Scientist: The target is 4a-hydroxytetrahydrobiopterin dehydratase from Myxococcia: MSVSQLHVDHWARVSREGTAVLSRTFTFPDWKTALAFVNAAGAVADAQDHHPLVELTWGRVTLFVWTHDEGGVGPRDVALCHAINALSPA

The starting nanobody, numbered sequentially, is: QVQLQESGGGTVQPGGSLKLSCSAAPETDLIFYAVGWFRQAPGQEREFVAGIISFSGKTYYADSVKGRFTISRDNAMNAVYLQMNSVKAEDTAVYYCAAASNVLKLRDPNDYDYWGQGTQVTVSS

Predicted structure:
Amino acid sequence: MSVSQLHVDHWARVSREGTAVLSRTFTFPDWKTALAFVNAAGAVADAQDHHPLVELTWGRVTLFVWTHDEGGVGPRDVALCHAINALSPA
Amino acid sequence: QVQLQESGGGTVQPGGSLKLSCSAAPETDLIFYAVGWFRQAPGQEREFVAGIISFSGKTYYADSVKGRFTISRDNAMNAVYLQMNSVKAEDTAVYYCAAASNVLKLRDPNDYDYWGQGTQVTVSS
Repeated sequence: MSVSQLHVDHWARVSREGTAVLSRTFTFPDWKTALAFVNAAGAVADAQDHHPLVELTWGRVTLFVWTHDEGGVGPRDVALCHAINALSPA
Repeated sequence: QVQLQESGGGTVQPGGSLKLSCSAAPETDLIFYAVGWFRQAPGQEREFVAGIISFSGKTYYADSVKGRFTISRDNAMNAVYLQMNSVKAEDTAVYYCAAASNVLKLRDPNDYDYWGQGTQVTVSS
């Protein structure tokens, strides 16, 4: 069973620069709300010692999560995505 | 320095309602914080009542208040509220508003960095 087959609600498996990654885009009403989300996601990442690539623009945050030494998506990536999902109401 | 101010405390009859407010000075934007309400009755430890992650609106409640109290926020007004309905004698306490920059830890008073002065709520027949 490959870890790239693991599903995380709302996250898509995509290719980024030749590497399989998990990605999700979050939308917010303004810059400040998006920035507050990034701070919260950062706290989750620090708690797990596993960090996403973050793209932040006005009202929008896209996260990319992968594990370099596993050649893509592994269990720590799935765990981080689940914890980040818990910050957002459904 | 984060400065929090509670208001809305007072005396209320059992079964009644009361709304508490917590506001921060303009230089402190609560959107970046988790905000919690705690209470302390004489001779007791400070206990968690309700919490909210301000940017998302996600809420948490102590079992003892679930269904009776509602926490909410108004990011434009830089304020958080606690609506207390169906109050009971055991709700008598000083209520404190607190803010934490780490939004992951909402229930432990030791995880909150900033505290208001407290507002007294007394449920009395």

Colleague: All structures here are computed, and every statement about binding is a prediction from a modelled interface, not a measurement.

Scientist: The first round changes the binder's aspartate 29 to glutamate, alanine 34 to serine and lysine 58 to arginine. What happens?

Colleague: Predicted binding is essentially unchanged, so the starting design remains our template, the best so far. In CDR1, Glu29 keeps the salt bridge to target Lys32, and position 34 still makes no steady contact. In CDR2, Arg58 hydrogen-bonds to the target's Ala86 backbone, as lysine does.

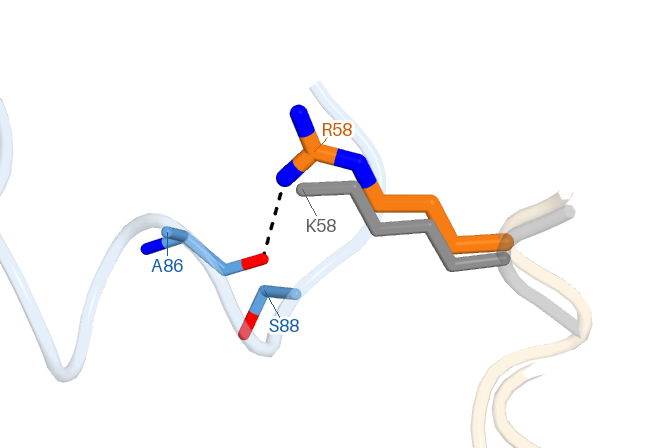
Lysine 58 to arginine near target Ala86 and Ser88, with the old side chain gray, the new one orange and target residues blue. Each close-up shows one of several predicted models, with close polar atoms joined by dashes; the text goes by what most predictions agree on, which may be fewer bonds.

Scientist: What about isoleucine 31 to valine, in CDR1?

Colleague: The modelled interface deteriorates sharply. Ile31 rests against target Lys32 and Thr33, whereas the valine variant has no reliable placement. The extra carbon may be needed to reach that helix.

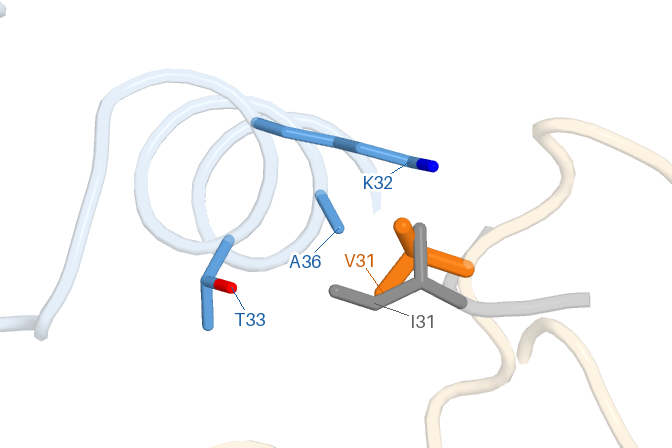
Isoleucine 31 to valine, with target Lys32, Thr33 and Ala36.

Scientist: And next door, phenylalanine 32 to valine?

Colleague: That is far less likely to bind, by the model. The ring covers target Lys32, Leu35 and Ala36, and with valine the complex becomes uncertain. A short, branched side chain probably cannot span that surface.

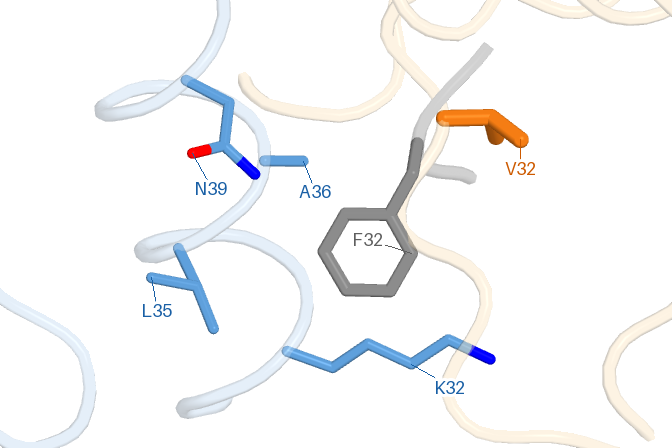
Phenylalanine 32 to valine beside target Lys32, Leu35, Ala36 and Asn39.

Scientist: Suppose we change phenylalanine 32 to asparagine.

Colleague: It is predicted to impair binding. Asn32 only grazes target Ala36, suggesting that a small amide is a poor substitute for the ring's nonpolar face. We keep phenylalanine.

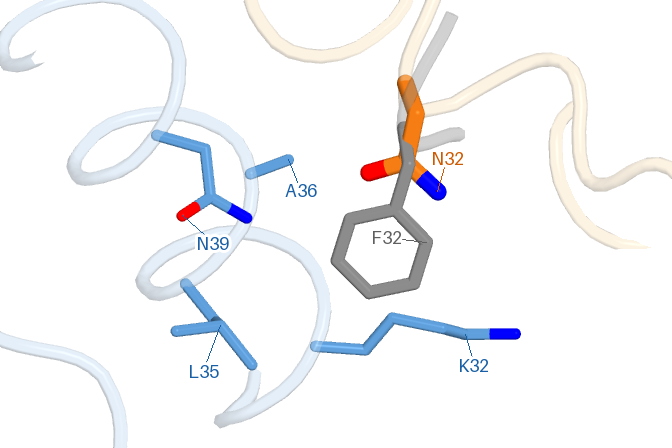
Phenylalanine 32 to asparagine, with target Lys32, Leu35, Ala36 and Asn39.

Scientist: How about aspartate 29 to glutamate, lysine 58 to arginine and tyrosine 112 to methionine?

Colleague: The modelled interface improves, and this becomes the template. Glu29 holds the salt bridge, while Arg58, with its several hydrogen-bond donors, engages the backbone of target Ser88 as well as Ala86. Binder Asn102 gains contact with target Ala43, though binder Ser56 loses its bond to target Leu87. Position 112, in CDR3, has no steady contact before or after. The other two replacements also appear in the neutral first round, so the credit stays with the combination.

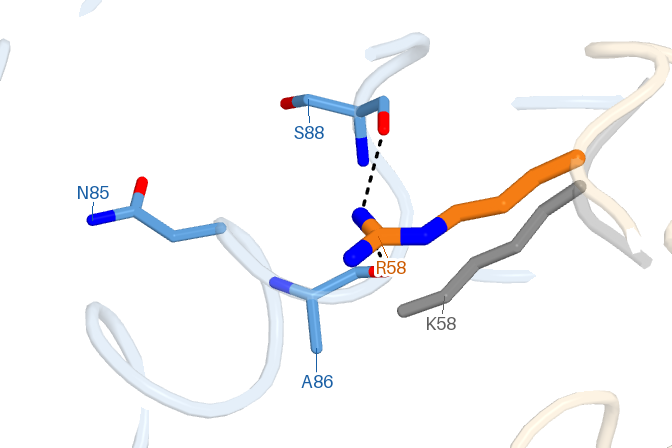
Lysine 58 to arginine near target Asn85, Ala86 and Ser88.

Scientist: What does asparagine 102 to glycine do in CDR3?

Colleague: The model makes binding much less likely and finds no dependable arrangement. Asn102 lies against target Ala43. Glycine removes that side chain and may also make the loop too flexible.

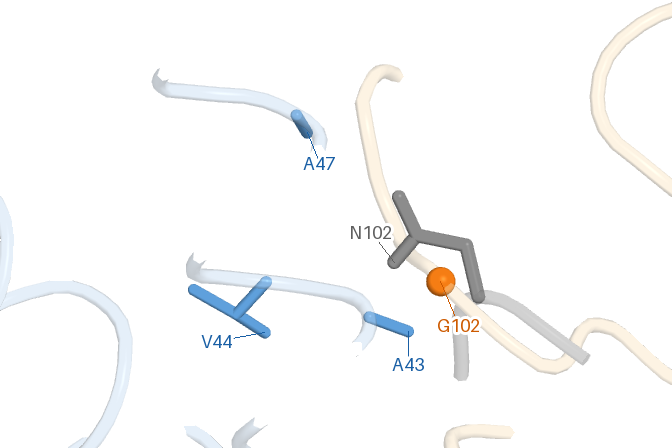
Asparagine 102 to glycine, with target Ala43, Val44 and Ala47.

Scientist: Next is phenylalanine 32 to glutamine.

Colleague: Predicted binding suffers badly. In this template, the ring contacts target Leu35, Ala36 and Asn39. Glutamine keeps Ala36 and hydrogen-bonds to Asn39, but loses Leu35. The polar bond apparently cannot repay the lost hydrophobic packing.

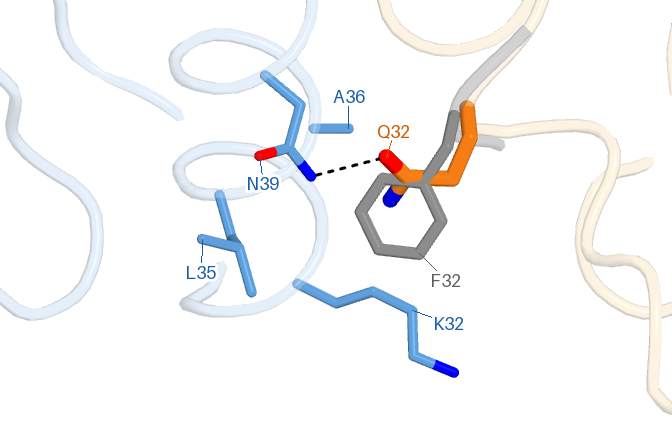
Phenylalanine 32 to glutamine beside target Lys32, Leu35, Ala36 and Asn39.

Scientist: And serine 56 to phenylalanine, in CDR2?

Colleague: A large deterioration follows in the model, leaving no trustworthy complex. Ser56 sits against Pro89 in the target's terminal loop, where a bulky ring may not fit.

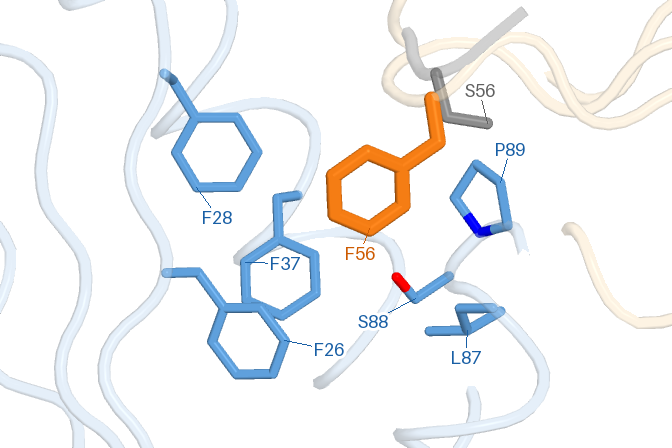
Serine 56 to phenylalanine, with target Phe26, Phe28, Phe37, Leu87, Ser88 and Pro89.

Scientist: Take arginine 58 to serine, tyrosine 60 to phenylalanine and valine 103 to leucine together.

Colleague: That set is less likely to bind, by the model. Ser58 loses arginine's bonds to the backbone of target Ala86 and Ser88, and Phe60 loses tyrosine's faint touch on Ala86. Leu103 meets target Ala40 just as valine does. The missing hydrogen bonds are a plausible cause, but no replacement is isolated.

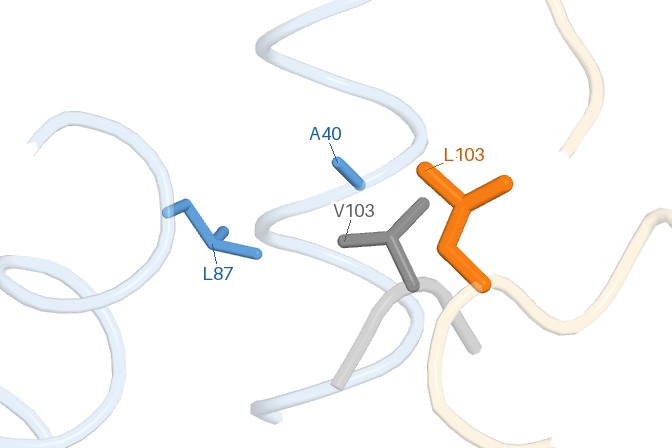
Valine 103 to leucine near target Ala40 and Leu87.

Scientist: What of tyrosine 60 to phenylalanine, serine 101 to glycine and leucine 104 to isoleucine?

Colleague: Together they are predicted to impair binding severely, and the binder's position becomes uncertain. Tyr60 and Ser101 only brush the target, while Leu104 nestles against its Val44, Ala86 and Leu87. Isoleucine's earlier branching could spoil that fit, or glycine could loosen CDR3.

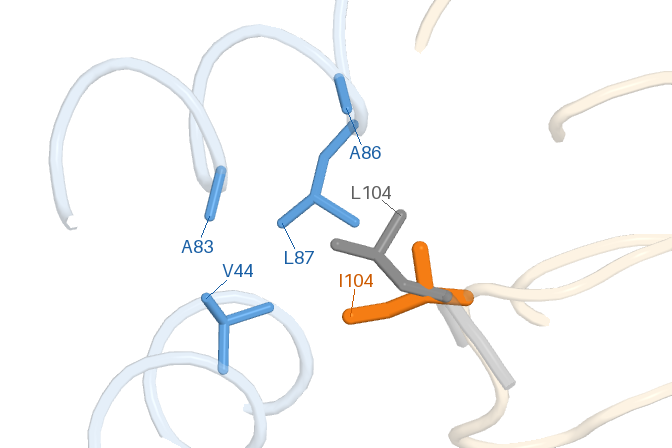
Leucine 104 to isoleucine, with target Val44, Ala83, Ala86 and Leu87.

Scientist: And asparagine 102 to aspartate?

Colleague: The modelled interface holds about level, so the template stays. Aspartate gives up the contact with target Ala43, which therefore looks dispensable. That suggests glycine's problem lies more in loop shape than in lost packing.

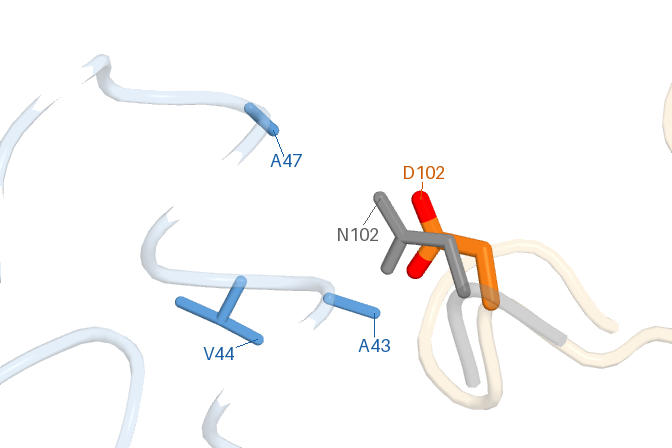
Asparagine 102 to aspartate near target Ala43, Val44 and Ala47.

Scientist: This round has phenylalanine 32 to methionine, phenylalanine 55 to tyrosine and serine 56 to aspartate.

Colleague: Binding becomes far less likely, by the model. Met32 retains the ring's partners. In CDR2, Tyr55 gains packing and a backbone hydrogen bond at target Leu87 but loses target Phe28 and Thr33. Asp56 leaves target Pro89 and just skims Leu87. A charge near backbone carbonyls or a buried hydroxyl could be costly, but the contacts don't identify a culprit.

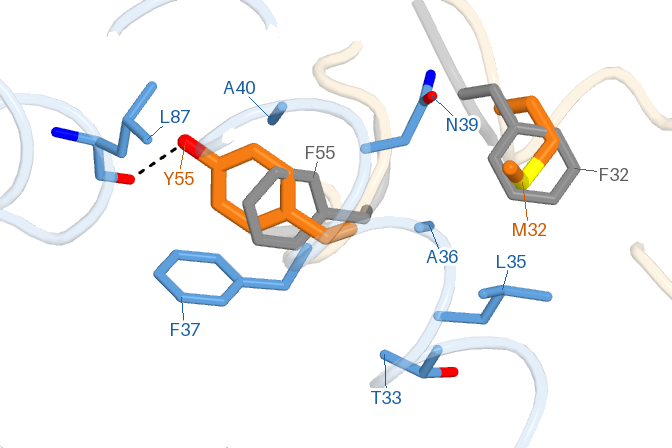
Phenylalanine 55 to tyrosine and phenylalanine 32 to methionine, with target Thr33, Leu35, Ala36, Phe37, Asn39, Ala40 and Leu87.

Scientist: How does phenylalanine 32 to threonine fare?

Colleague: The modelled interface deteriorates greatly, with no convincing placement. Like valine, threonine is short and branched, and probably cannot cover target Leu35 and Ala36 as the ring does.

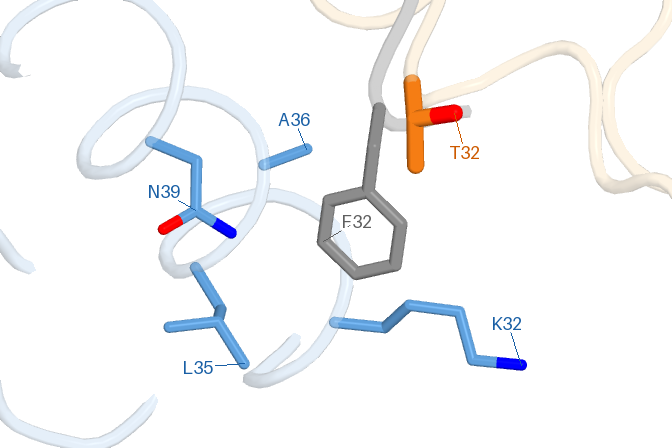
Phenylalanine 32 to threonine beside target Lys32, Leu35, Ala36 and Asn39.

Scientist: What about serine 56 to asparagine?

Colleague: It is predicted to improve binding and joins the template. Asn56 keeps the packing on target Pro89 and adds a hydrogen bond to the target's Leu87 backbone. Binder Arg58 loses its bond to target Ala86 but now lies against Ala90. A compact, neutral amide seems to supply reach without phenylalanine's bulk.

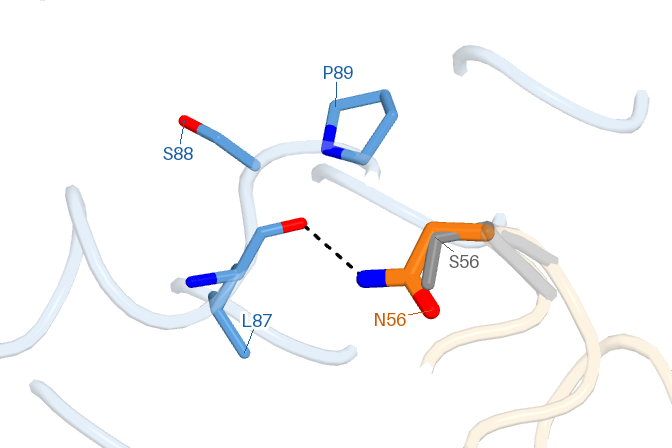
Serine 56 to asparagine, with target Leu87, Ser88 and Pro89.

Scientist: Now tyrosine 60 to glycine, serine 101 to asparagine and leucine 104 to valine.

Colleague: The model finds this much less likely to bind and cannot place it reliably. In the template, Tyr60 has no steady contact, Ser101 grazes target Ala43, and Leu104 rests on target Val44 and Leu87. Valine may fall short of that hydrophobic patch, though losing tyrosine could also unsettle the binder's fold.

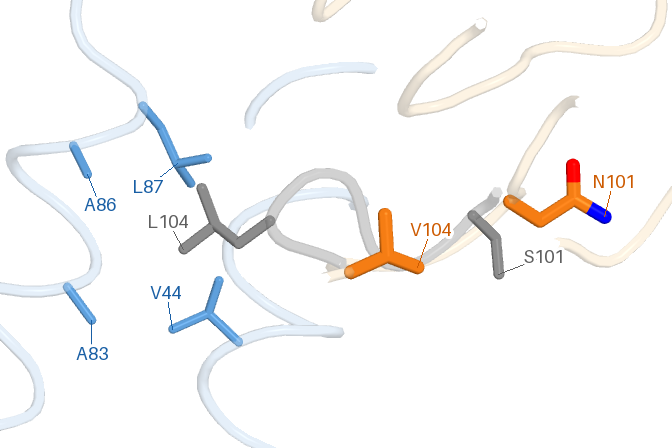
Leucine 104 to valine and serine 101 to asparagine, laid onto the template's pose, with target Val44, Ala83, Ala86 and Leu87.

Scientist: And phenylalanine 32 to histidine?

Colleague: Here the modelled interface deteriorates. Histidine keeps target Ala36 and hydrogen-bonds to Asn39, but loses Leu35, much as glutamine does. Its flat ring may explain the milder penalty, although the templates differ.

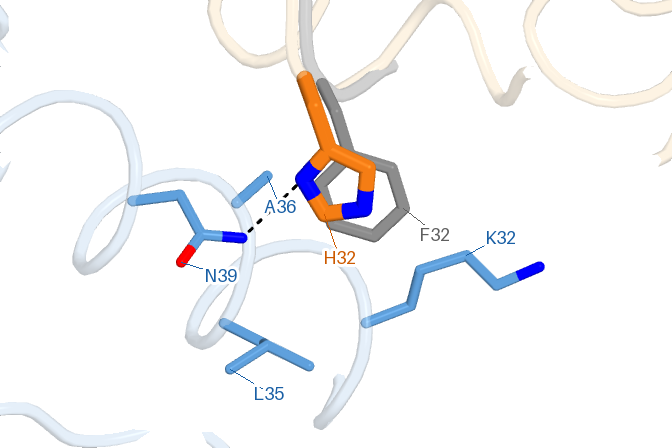
Phenylalanine 32 to histidine near target Lys32, Leu35, Ala36 and Asn39.

Scientist: What happens with phenylalanine 55 to glutamine?

Colleague: It is predicted to impair binding heavily, and no credible complex emerges. Phe55 sits among target Phe28, Ala36, Phe37, Ala40 and Leu87. Those nonpolar side chains offer an amide no hydrogen-bond partners, which likely explains the loss.

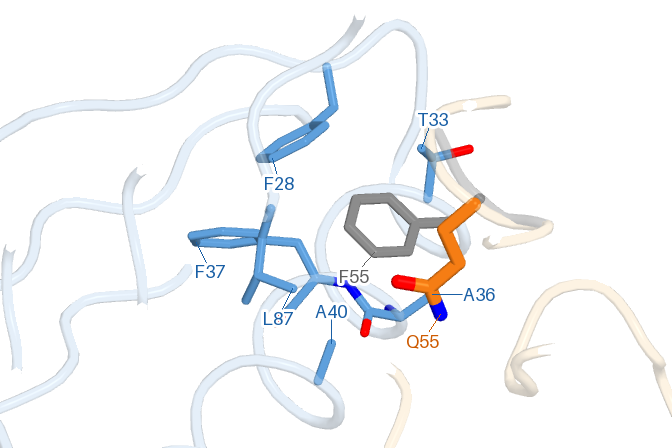
Phenylalanine 55 to glutamine, laid onto the template's pose, with target Phe28, Thr33, Ala36, Phe37, Ala40 and Leu87.

Scientist: And serine 54 to tryptophan, also in CDR2?

Colleague: This is more likely to bind, by the model, and we carry it forward. Neither side chain steadily touches the target, so direct contact doesn't explain it. Elsewhere, binder Glu29 and Ile31 gain packing on target Lys32 and Thr33 respectively, and binder Asn56 forms a backbone-to-backbone hydrogen bond with target Ala90. Tryptophan may help by bracing the binder's loops.

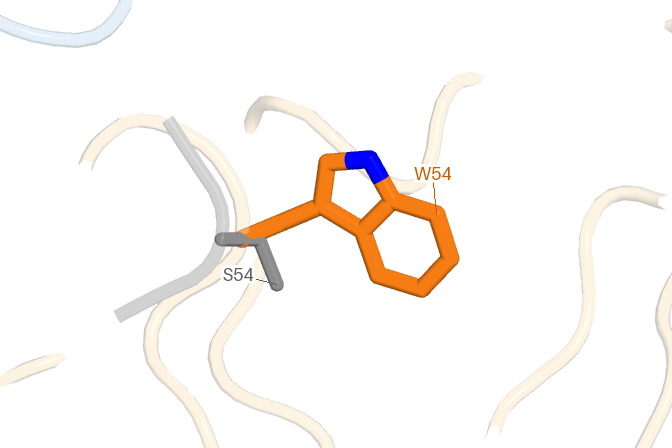
Serine 54 to tryptophan, with no target residue close enough to be drawn.

Scientist: Which design comes out best overall?

Colleague: That one, carrying Glu29, Trp54, Asn56, Arg58 and Met112. It is far more likely to bind than the starting design, by the model, and its predicted interface is confident. Its sequence is: QVQLQESGGGTVQPGGSLKLSCSAAPETELIFYAVGWFRQAPGQEREFVAGIIWFNGRTYYADSVKGRFTISRDNAMNAVYLQMNSVKAEDTAVYYCAAASNVLKLRDPNDMDYWGQGTQVTVSS

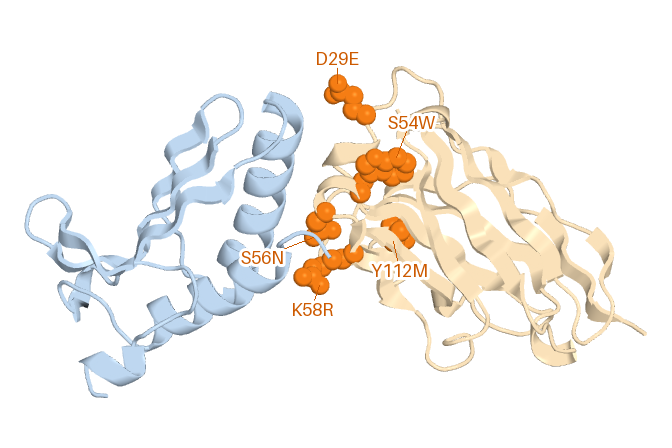
The whole final complex, with the target pale blue, the binder pale orange and side chains that differ from the start as orange spheres.

Scientist: So what does this target want from a binder?

Colleague: The predictions favor hydrophobic coverage of its helices. That means the binder's Ile31 against target Lys32 and Thr33, Phe32 against Leu35 and Ala36, and Phe55 against Ala36, Phe37 and Ala40. Binder Val103 and Leu104 extend the coverage over target Ala40, Ala43 and Val44, though neither is tested alone.

At the edges, they favor polar partners: an acid at binder position 29 for target Lys32, and Asn56 and Arg58 for the target's backbone from Ala86 to Ala90. Tryptophan at binder position 54 seems to help indirectly.

They argue against shortening the binder's Ile31, putting small or polar residues at 32, an amide at 55, a bulky ring at 56 or glycine at 102. On this target, a new hydrogen bond is not predicted to make up for giving away a well-seated phenylalanine.